# Fitting a nanobody to a DUF3305 protein

The surface this nanobody covers combines a stretch of helix, the target's N-terminal segment and a neighbouring loop. The target is a DUF3305 domain-containing protein from Paracoccaceae. Nothing here was tested at the bench: the structures and all effects on binding are a model's predictions.

Target sequence: MSAHPPIPVAVIARSWPPATKWGARVLQPALLMMPAPPLPPRSLMSRSESGVETWFMGVHQLQLHPGDAANLRANLAMSPPSLWVSLSHAEDPEKAELHLVTADPFEGEAMATDPGLRVERLPMPEVLIAHIAEFAALFPEEERFLKKRRSGIEAEDPSLSAPRILPGGHRPGQRRTEAEVAKLTPAGLPRSQRVQR

Starting nanobody: DVQLVESGGGVVQPGGSLRLSCVASGYSIRFDTLGWYRQAPGKEREKVAHILPNGATNYADSAKGRFTISRDESKNTVYLQMNSLRPEDTAAYYCRAINLYLAALYWGQGTLVTVSS

The two are predicted to dock like this:
Amino acid sequence: MSAHPPIPVAVIARSWPPATKWGARVLQPALLMMPAPPLPPRSLMSRSESGVETWFMGVHQLQLHPGDAANLRANLAMSPPSLWVSLSHAEDPEKAELHLVTADPFEGEAMATDPGLRVERLPMPEVLIAHIAEFAALFPEEERFLKKRRSGIEAEDPSLSAPRILPGGHRPGQRRTEAEVAKLTPAGLPRSQRVQR
Amino acid sequence: DVQLVESGGGVVQPGGSLRLSCVASGYSIRFDTLGWYRQAPGKEREKVAHILPNGATNYADSAKGRFTISRDESKNTVYLQMNSLRPEDTAAYYCRAINLYLAALYWGQGTLVTVSS
């Protein structure tokens, strides 16, 4: 099979007037759109009377990989299924850029621990939920019990093949942390380097 | 306006075959994820088969080996070839299109399949 075509996802962000006159406007991912508005990336869409600005940040080409099927299924089981959206340089409106959109919750949680990124978990559009469900169904889970019996005496496989959020719950419970780099929990998880695929 | 129109349903004896068609109008199915679903009387709607834009297919266990989903972009049509039909295949069959560029889910109105002696 040829590679799955990328899926265009538009990102809308908001910024607020700074709390002090020396503060920066910080852009925060707020909404996903499909299809994208007919605007250049980094376009101001509106400004409220209270000074809240709404920006079109651009389009991310979402990639789905067969190796991510288990993680995609974990996402679909969430309430609600979600996309993780990150911006780089979110504290500088002239430099802020759309960095990544991912449907992989473990990649999303890893991004949330990066102090250089502003990350939000946003509800997945219904059309994507339907599509990702059918994509993931192409790659059903293997029967791990039979393989464990044939491969030997070890039985710790569930922790490797189904990486669990650490016992303290999801790291992104701190996703409301705006520009607090020093307070960011350094969960520094090398999940992308494990058998997360 | 976008429409999906199913056809090809009917009454057939057990062991027989039917070919369902779903013709799309108002847009191209080229980049759709397409699927067939069915609902038997008194049961919940269930997935039968789907085909992704890259041609990858998947089937419900009840359909594997007997049913084949395919599409023809030149006719803007998705097909379900149903072989070795059984009485439990009796249902209303629906096609569904997922178009990621229009950000829309489309359903057809259904076509009835009855398998009886």

Residues are numbered sequentially along each chain, with no antibody numbering scheme. At the start, the binder's three variable loops, CDR1, CDR2 and CDR3, gather around the target helix running through Val127, His131, Glu134 and Leu138. CDR2 also reaches the target's Met1 and Ser2, and CDR3 its Ile7, Pro8 and Met34. Each variant mutates the best binder so far, the incumbent, and is compared with it.

## CDR2 and CDR3 on either side of the helix

What does Ala103Gly do, removing a CDR3 methyl group that rests on the target's Met34? The modelled interface improves, and this variant becomes the incumbent. Gly103 only grazes Met34, Pro35 and Val127, while the binder's Ile98 gains packing on Val127 and its Asn54 on Ser2. A smaller, more flexible residue may let the loop settle against the helix.

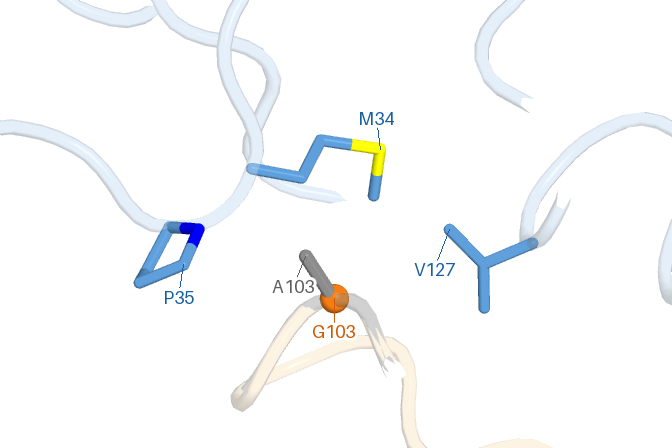
Ala103Gly near target Met34, Pro35 and Val127, with the old side chain gray, the new one orange and target residues blue. Only one of the repeated predictions is pictured each time, with dashes for its possible hydrogen bonds; the description keeps to bonds found in a majority of the models.

In CDR2, His50 packs against and hydrogen-bonds to the target's Glu134, and Ala56 lies against Met1 and Leu138. How do His50Asn and Ala56Gly fare together? Again the modelled interface improves, and both are carried forward. Asn50 keeps both interactions with Glu134, while Gly56 hardly meets its neighbours. The pose shifts, bringing the binder's Phe31 onto Pro5 and giving Asn54 a backbone-to-backbone hydrogen bond with Ser2. Smaller residues may ease the approach to the N-terminus, though neither mutation can be credited alone.

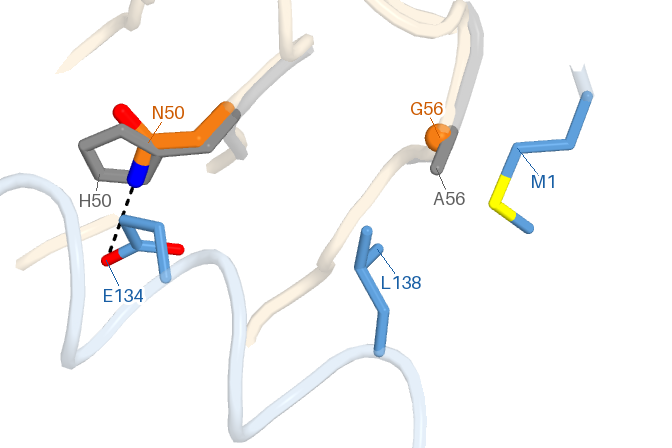
His50Asn and Ala56Gly with target Met1, Glu134 and Leu138.

What follows from Pro53Asp, Ile98Leu and Leu100Asn? CDR2's Pro53 sits on the target's Pro5. In CDR3, Ile98 lies along Val127, Ala130 and His131, and Leu100 nestles among Ile7, Met34, Val127, Leu128 and His131. The modelled interface deteriorates sharply, and no reliable pose emerges. Putting polar groups in two largely hydrophobic spots is a plausible cause, but the three mutations cannot be separated.

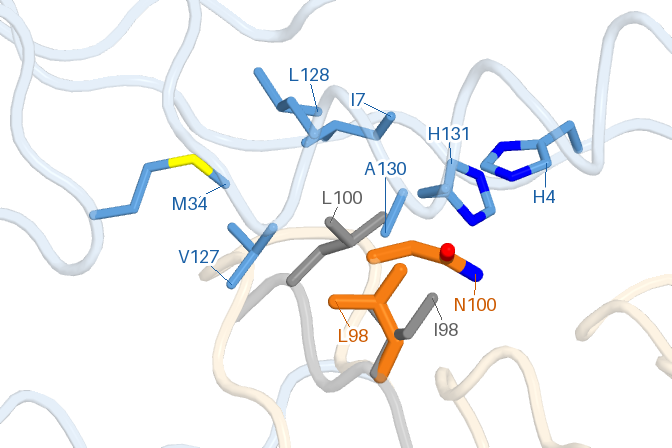
Leu100Asn and Ile98Leu laid onto the incumbent's pose, near target Ile7, Met34, Val127, Leu128 and His131.

Arg96, at the base of CDR3, began in a salt bridge with the target's Glu134 but now only brushes it and Ala130. What happens with Arg96Trp? This single mutation makes the modelled interface deteriorate severely, leaving the binder's placement uncertain. Such light contacts do not explain the result. The positive charge may matter near the acidic Glu134, or the rigid indole may not fit.

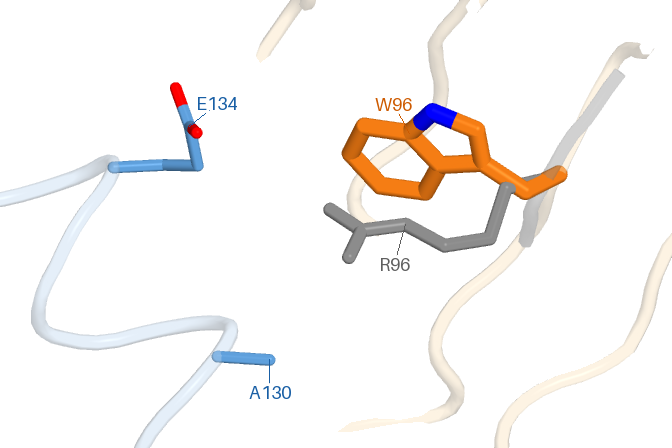
Arg96Trp laid onto the incumbent's pose, beside target Ala130 and Glu134.

## CDR1 and the tip of CDR3

How does the binder respond to Phe31Asp, which replaces the CDR1 ring lying on the target's Pro5? The modelled interface is about as good as before, so the incumbent stays. Asp31 finds no lasting partner, and Ile98 slips off Val127 as the pose adjusts. The ring's contact appears dispensable.

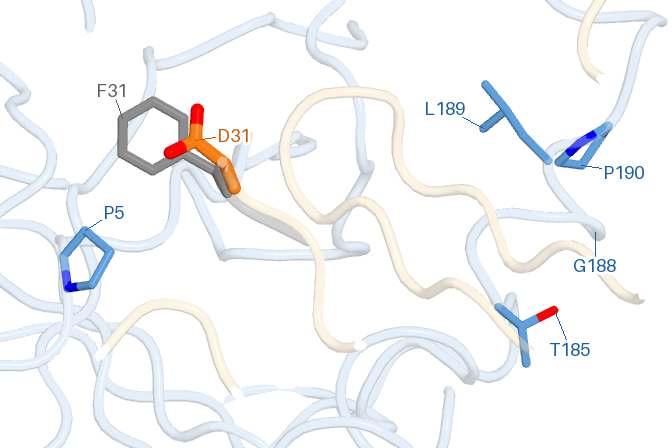
Phe31Asp with target Pro5, Thr185, Leu189 and Pro190.

Leu100 occupies its hydrophobic niche between the target's Ile7 and the helix, while Leu102 just reaches Met34 and Pro35. What comes of pairing Leu100Gly with Leu102Phe? The modelled interface deteriorates greatly, with no dependable pose. Glycine would leave the niche empty, which seems the likelier problem, although the added ring could contribute.

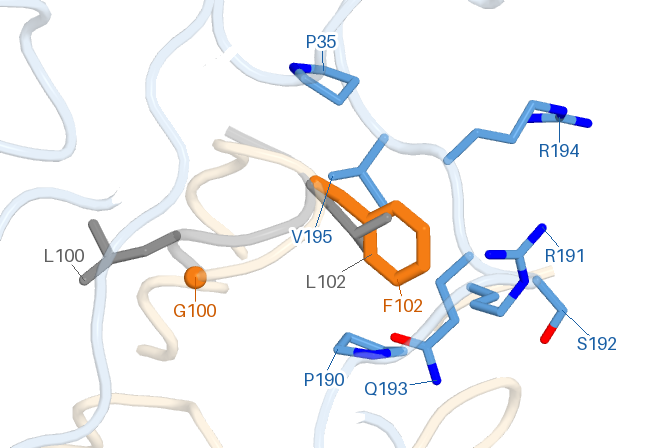
Leu100Gly and Leu102Phe laid onto the incumbent's pose, with target Pro35 and the stretch from Pro190 to Val195.

And Thr33Ser with Leu100Gln, changing both that leucine and the CDR1 threonine that hydrogen-bonds to the target's His131? Here the modelled interface deteriorates. Ser33 packs on His131 and bonds to Glu134. Gln100 retains some packing and bonds to His131 and the Val127 backbone, and Arg96 regains its salt bridge. However, the binder's Asn50 and Asn58 lose hydrogen bonds to Glu134, and Ile98 leaves His131. The new polar contacts apparently fail to repay those losses and the cost of burying an amide.

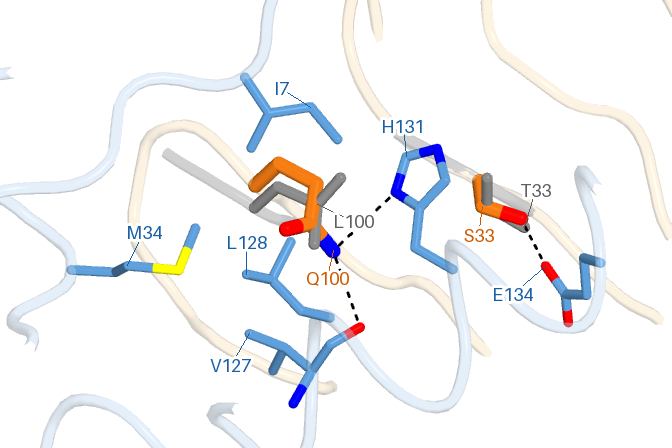
Leu100Gln and Thr33Ser among target Ile7, Met34, Val127, Leu128, His131 and Glu134.

What about Thr33Phe and Gly56Met, enlarging the same partner of His131 and the CDR2 glycine that skims Met1 and Leu138? A large deterioration of the modelled interface follows, and the binder cannot be placed with confidence. Phenylalanine cannot make threonine's hydrogen bond, and methionine may crowd the N-terminus. Either could be responsible.

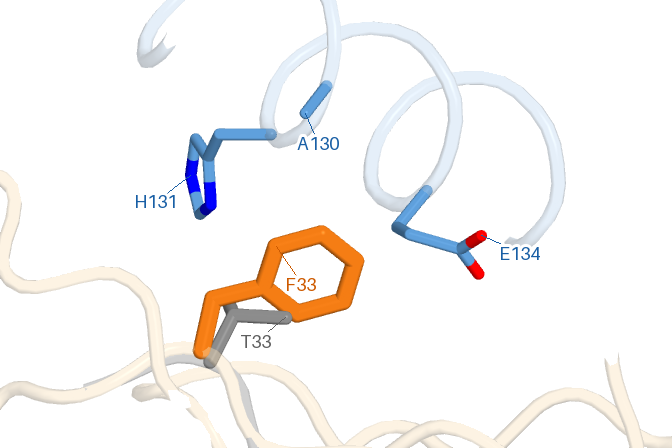
Thr33Phe laid onto the incumbent's pose, facing target Ala130, His131 and Glu134.

## The rim of the interface

CDR3's Tyr101 rests on the target's Pro8 and hydrogen-bonds to the backbone of Pro6. What is the effect of Tyr101Phe? The modelled interface holds level, and the incumbent is retained. Phe101 still covers Pro8 in a shifted pose, suggesting that the hydroxyl's bond adds little.

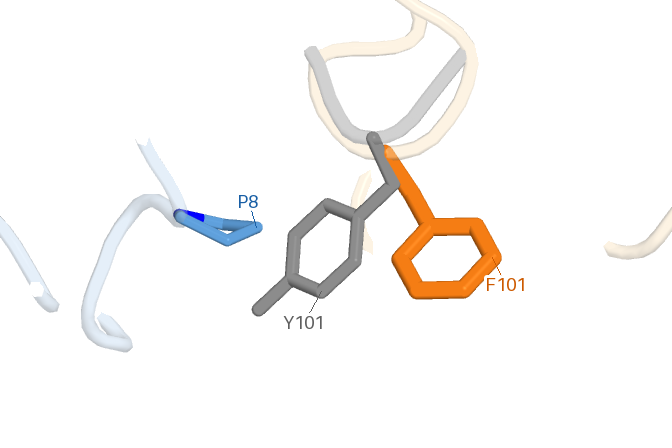
Tyr101Phe beside target Pro8.

How do Gly26Lys, Asn99Arg and Gly103Asn play out? Neither Gly26 in CDR1 nor Asn99 in CDR3 has a steady target contact, and Gly103 lightly touches Met34 and Val127. The modelled interface deteriorates. Lys26 remains free and Arg99 grazes Val127, while Asn103 presses on Met34 and Val127. Ile98 loses the Val127 packing it gained when position 103 became glycine. That fits a preference for glycine there, though the two added charges may also play a part.

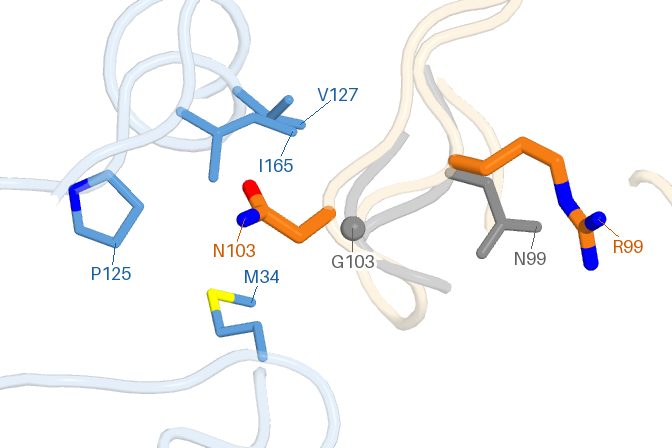
Gly103Asn and Asn99Arg near target Met34, Pro125, Val127 and Ile165.

What does Arg30Asp do, reversing the charge of a CDR1 residue with no stable target partner? It leaves the modelled interface essentially unchanged and is not kept. The pose moves, but Asp30 is equally unengaged, so this charge probably matters little.

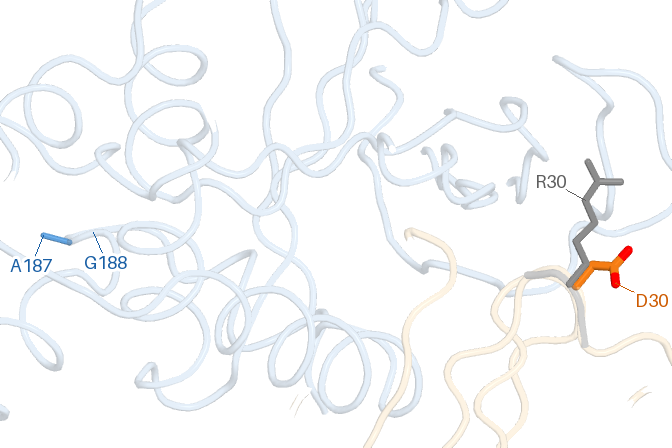
Arg30Asp with target Ala187 and Gly188.

## The helix face around His131 and Glu134

Phe31 lies on the target's Pro5, Thr33 bonds to His131, and CDR2's Thr57 barely reaches Leu138. Where does the combination of Phe31Asp, Thr33His and Thr57Leu lead? The modelled interface improves, and all three enter the incumbent. His33 keeps the hydrogen bond and packs on both His131 and Glu134, while Asp31 has no steady contact and Leu57 stays marginal. In the shifted pose, the binder's Lys47 meets Glu134, Pro53 meets His131 and Asn58 meets Leu138, although Ile98 loses Val127 and Leu100 loses both Val127 and Met34.

Since Phe31Asp was neutral alone, His33 is an attractive explanation: its ring offers both packing surface and hydrogen bonding. No variant separates it from Leu57, however.

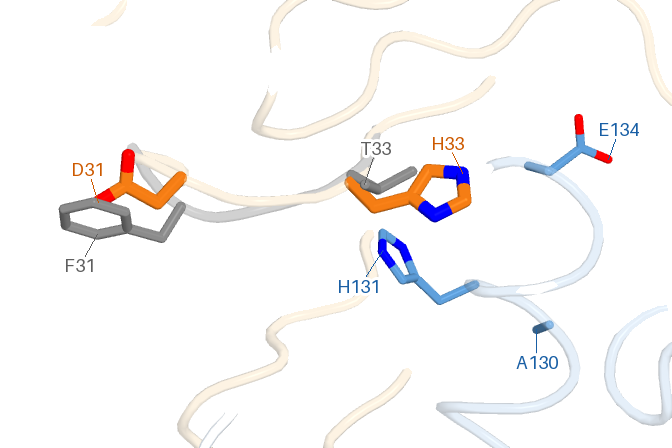
Thr33His and Phe31Asp with target Ala130, His131 and Glu134.

CDR2's Leu52 sits among the target's His131, Glu134, Phe135 and Leu138. Arg96 now forms a salt bridge with Asp157 and a hydrogen bond with Ser159. What results from Leu52Lys with Arg96Pro? The modelled interface deteriorates drastically, and no trustworthy pose is found. Lysine would bring charge into a partly hydrophobic groove, while proline would remove arginine's polar contacts and could distort the base of CDR3.

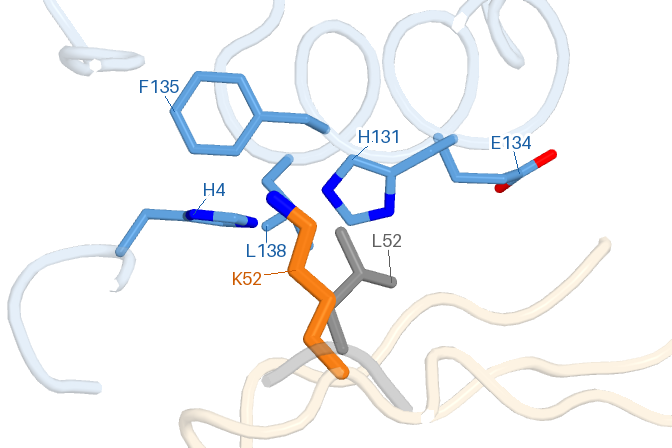
Leu52Lys laid onto the incumbent's pose, among target His4, His131, Glu134, Phe135 and Leu138.

## The end of CDR3 and the CDR2 turn

Late in CDR3, Leu105 leans on the target's Ser159. How does Leu105Thr compare? The modelled interface neither gains nor loses appreciably, and leucine stays. Thr105 only skims Val127, and Ile98 loses its packing on Ala130 and His131. The contacts do not explain why that costs so little.

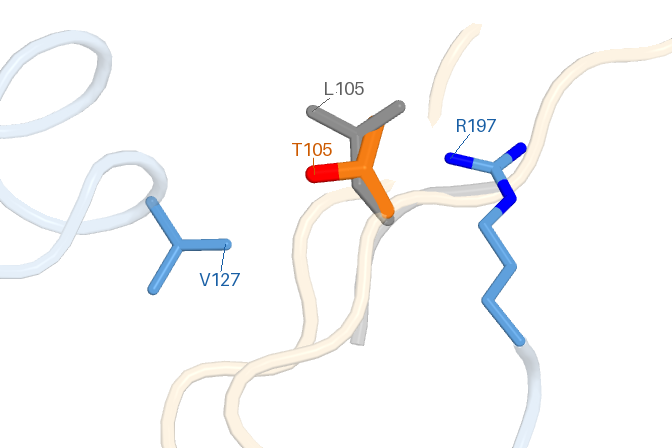
Leu105Thr with target Val127 and Arg197.

Its neighbour Tyr106 makes no consistent target contact, so what does Tyr106Lys bring? The modelled interface is much the same, and the incumbent stands. Lys106 also stays clear of the target despite a shift in pose, which probably accounts for the tolerance.

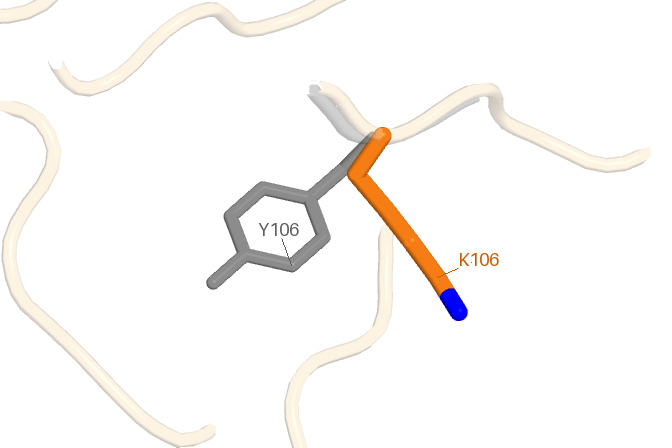
Tyr106Lys, with no target residue close enough to draw.

What happens with Leu52Ala and Pro53Glu, where leucine fills the groove by the target's Phe135 and Leu138, and proline touches Pro5 and His131? The modelled interface deteriorates steeply. The binder adopts a different pose in which neither new residue holds a target contact. Together, the shortened side chain and the flexible, charged replacement for proline probably undo CDR2's hydrophobic fit.

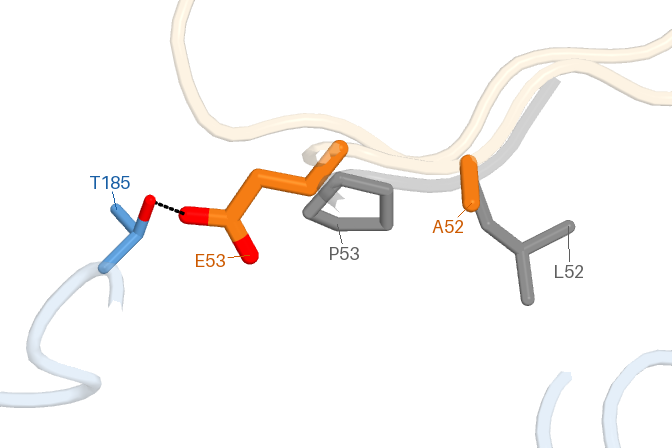
Pro53Glu and Leu52Ala with target Thr185, the old binder laid onto the new pose.

Returning to the leucine on the target's Ser159, what does Leu105Ile change? The modelled interface comes out about even, and the mutation is not adopted. Ile105 packs on Val127 instead as the pose shifts. Taken with the threonine variant, this suggests a forgiving position.

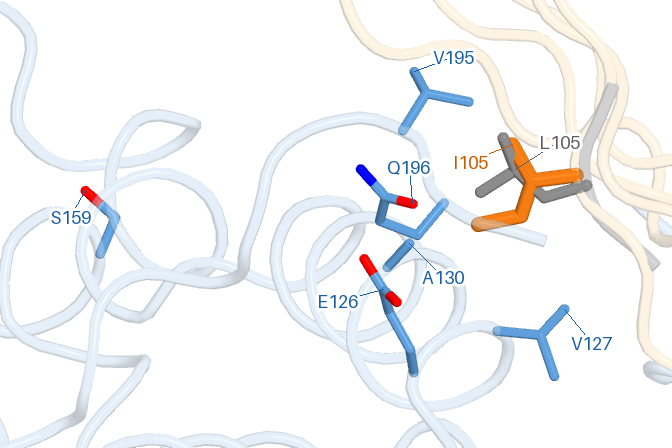
Leu105Ile near target Glu126, Val127, Ala130 and Ser159.

In CDR2, Gly55 grazes the target's Met1, and Gly56 both Met1 and Leu138; in CDR3, Leu100 packs on Ile7 and His131. How do Gly55Ala, Gly56Ala and Leu100Phe perform? The modelled interface deteriorates. Ala55 has no steady contact, Ala56 packs on Met1 and Leu138, and Phe100 reaches Met34 and Leu128 as well as leucine's partners. Yet Asn54 trades its backbone's hydrogen bonds to Ser2 for a different bond to that residue. The methyl groups may strain the CDR2 turn, or the ring may fit less well despite touching more.

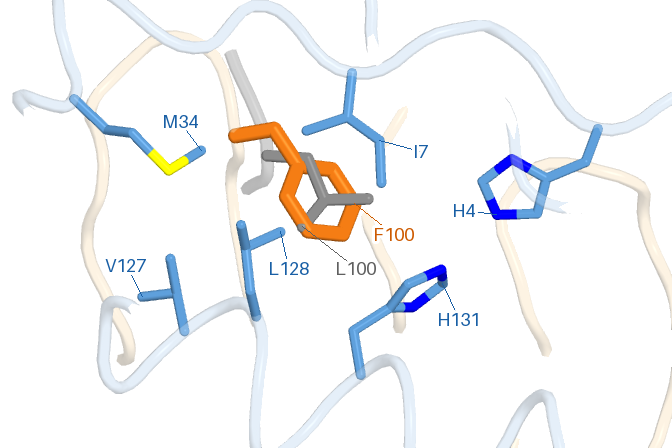
Leu100Phe among target His4, Ile7, Met34, Val127, Leu128 and His131.

## What the target asks of a binder

The best design overall carries Phe31Asp, Thr33His, His50Asn, Ala56Gly, Thr57Leu and Ala103Gly. Its modelled interface is far better than the starting one and is predicted with confidence.

Final nanobody: DVQLVESGGGVVQPGGSLRLSCVASGYSIRDDHLGWYRQAPGKEREKVANILPNGGLNYADSAKGRFTISRDESKNTVYLQMNSLRPEDTAAYYCRAINLYLGALYWGQGTLVTVSS

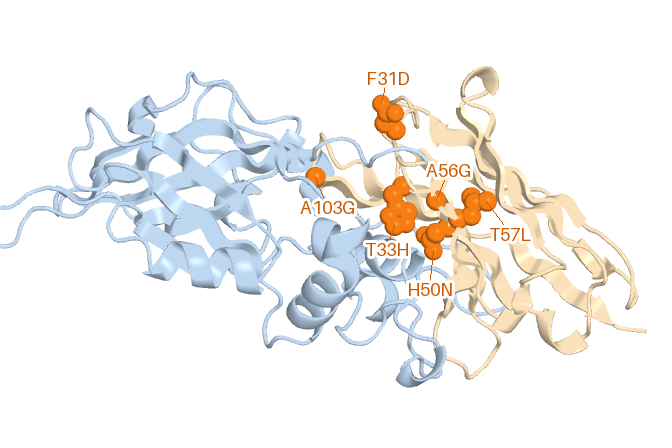
The final complex, with the target pale blue, the binder pale orange and side chains that differ from the start as orange spheres.

The predictions favor a binder centred on the target's His131 and Glu134. A side chain that both packs and hydrogen-bonds, histidine here, suits binder position 33, while Asn50, Asn58 and framework Lys47 surround Glu134. Nonpolar residues flank this polar centre: Leu52 beside Phe135 and Leu138, Pro53 on Pro5, Ile98 on Ala130, and Leu100 between Ile7 and His131. Every variant replacing Leu52, Pro53 or Leu100 fares worse, though always alongside other mutations.

Arginine is favored at binder position 96, where it ends up engaging the target's Asp157 and Ser159. Framework residues Tyr37, Arg45, Tyr94 and Trp107 extend the contact from Ser159 to Ile165, but were never varied. Glycine is favored at 103 and, less certainly, at 56, near where Asn54 bonds to the target's Ser2.

Binder positions 30, 31, 105 and 106 tolerate the substitutions tried, and 101 can spare its hydroxyl. The predictions argue against making the hydrophobic anchors polar or much smaller, replacing Arg96, or adding bulk at 56 and 103 merely to touch more of the target.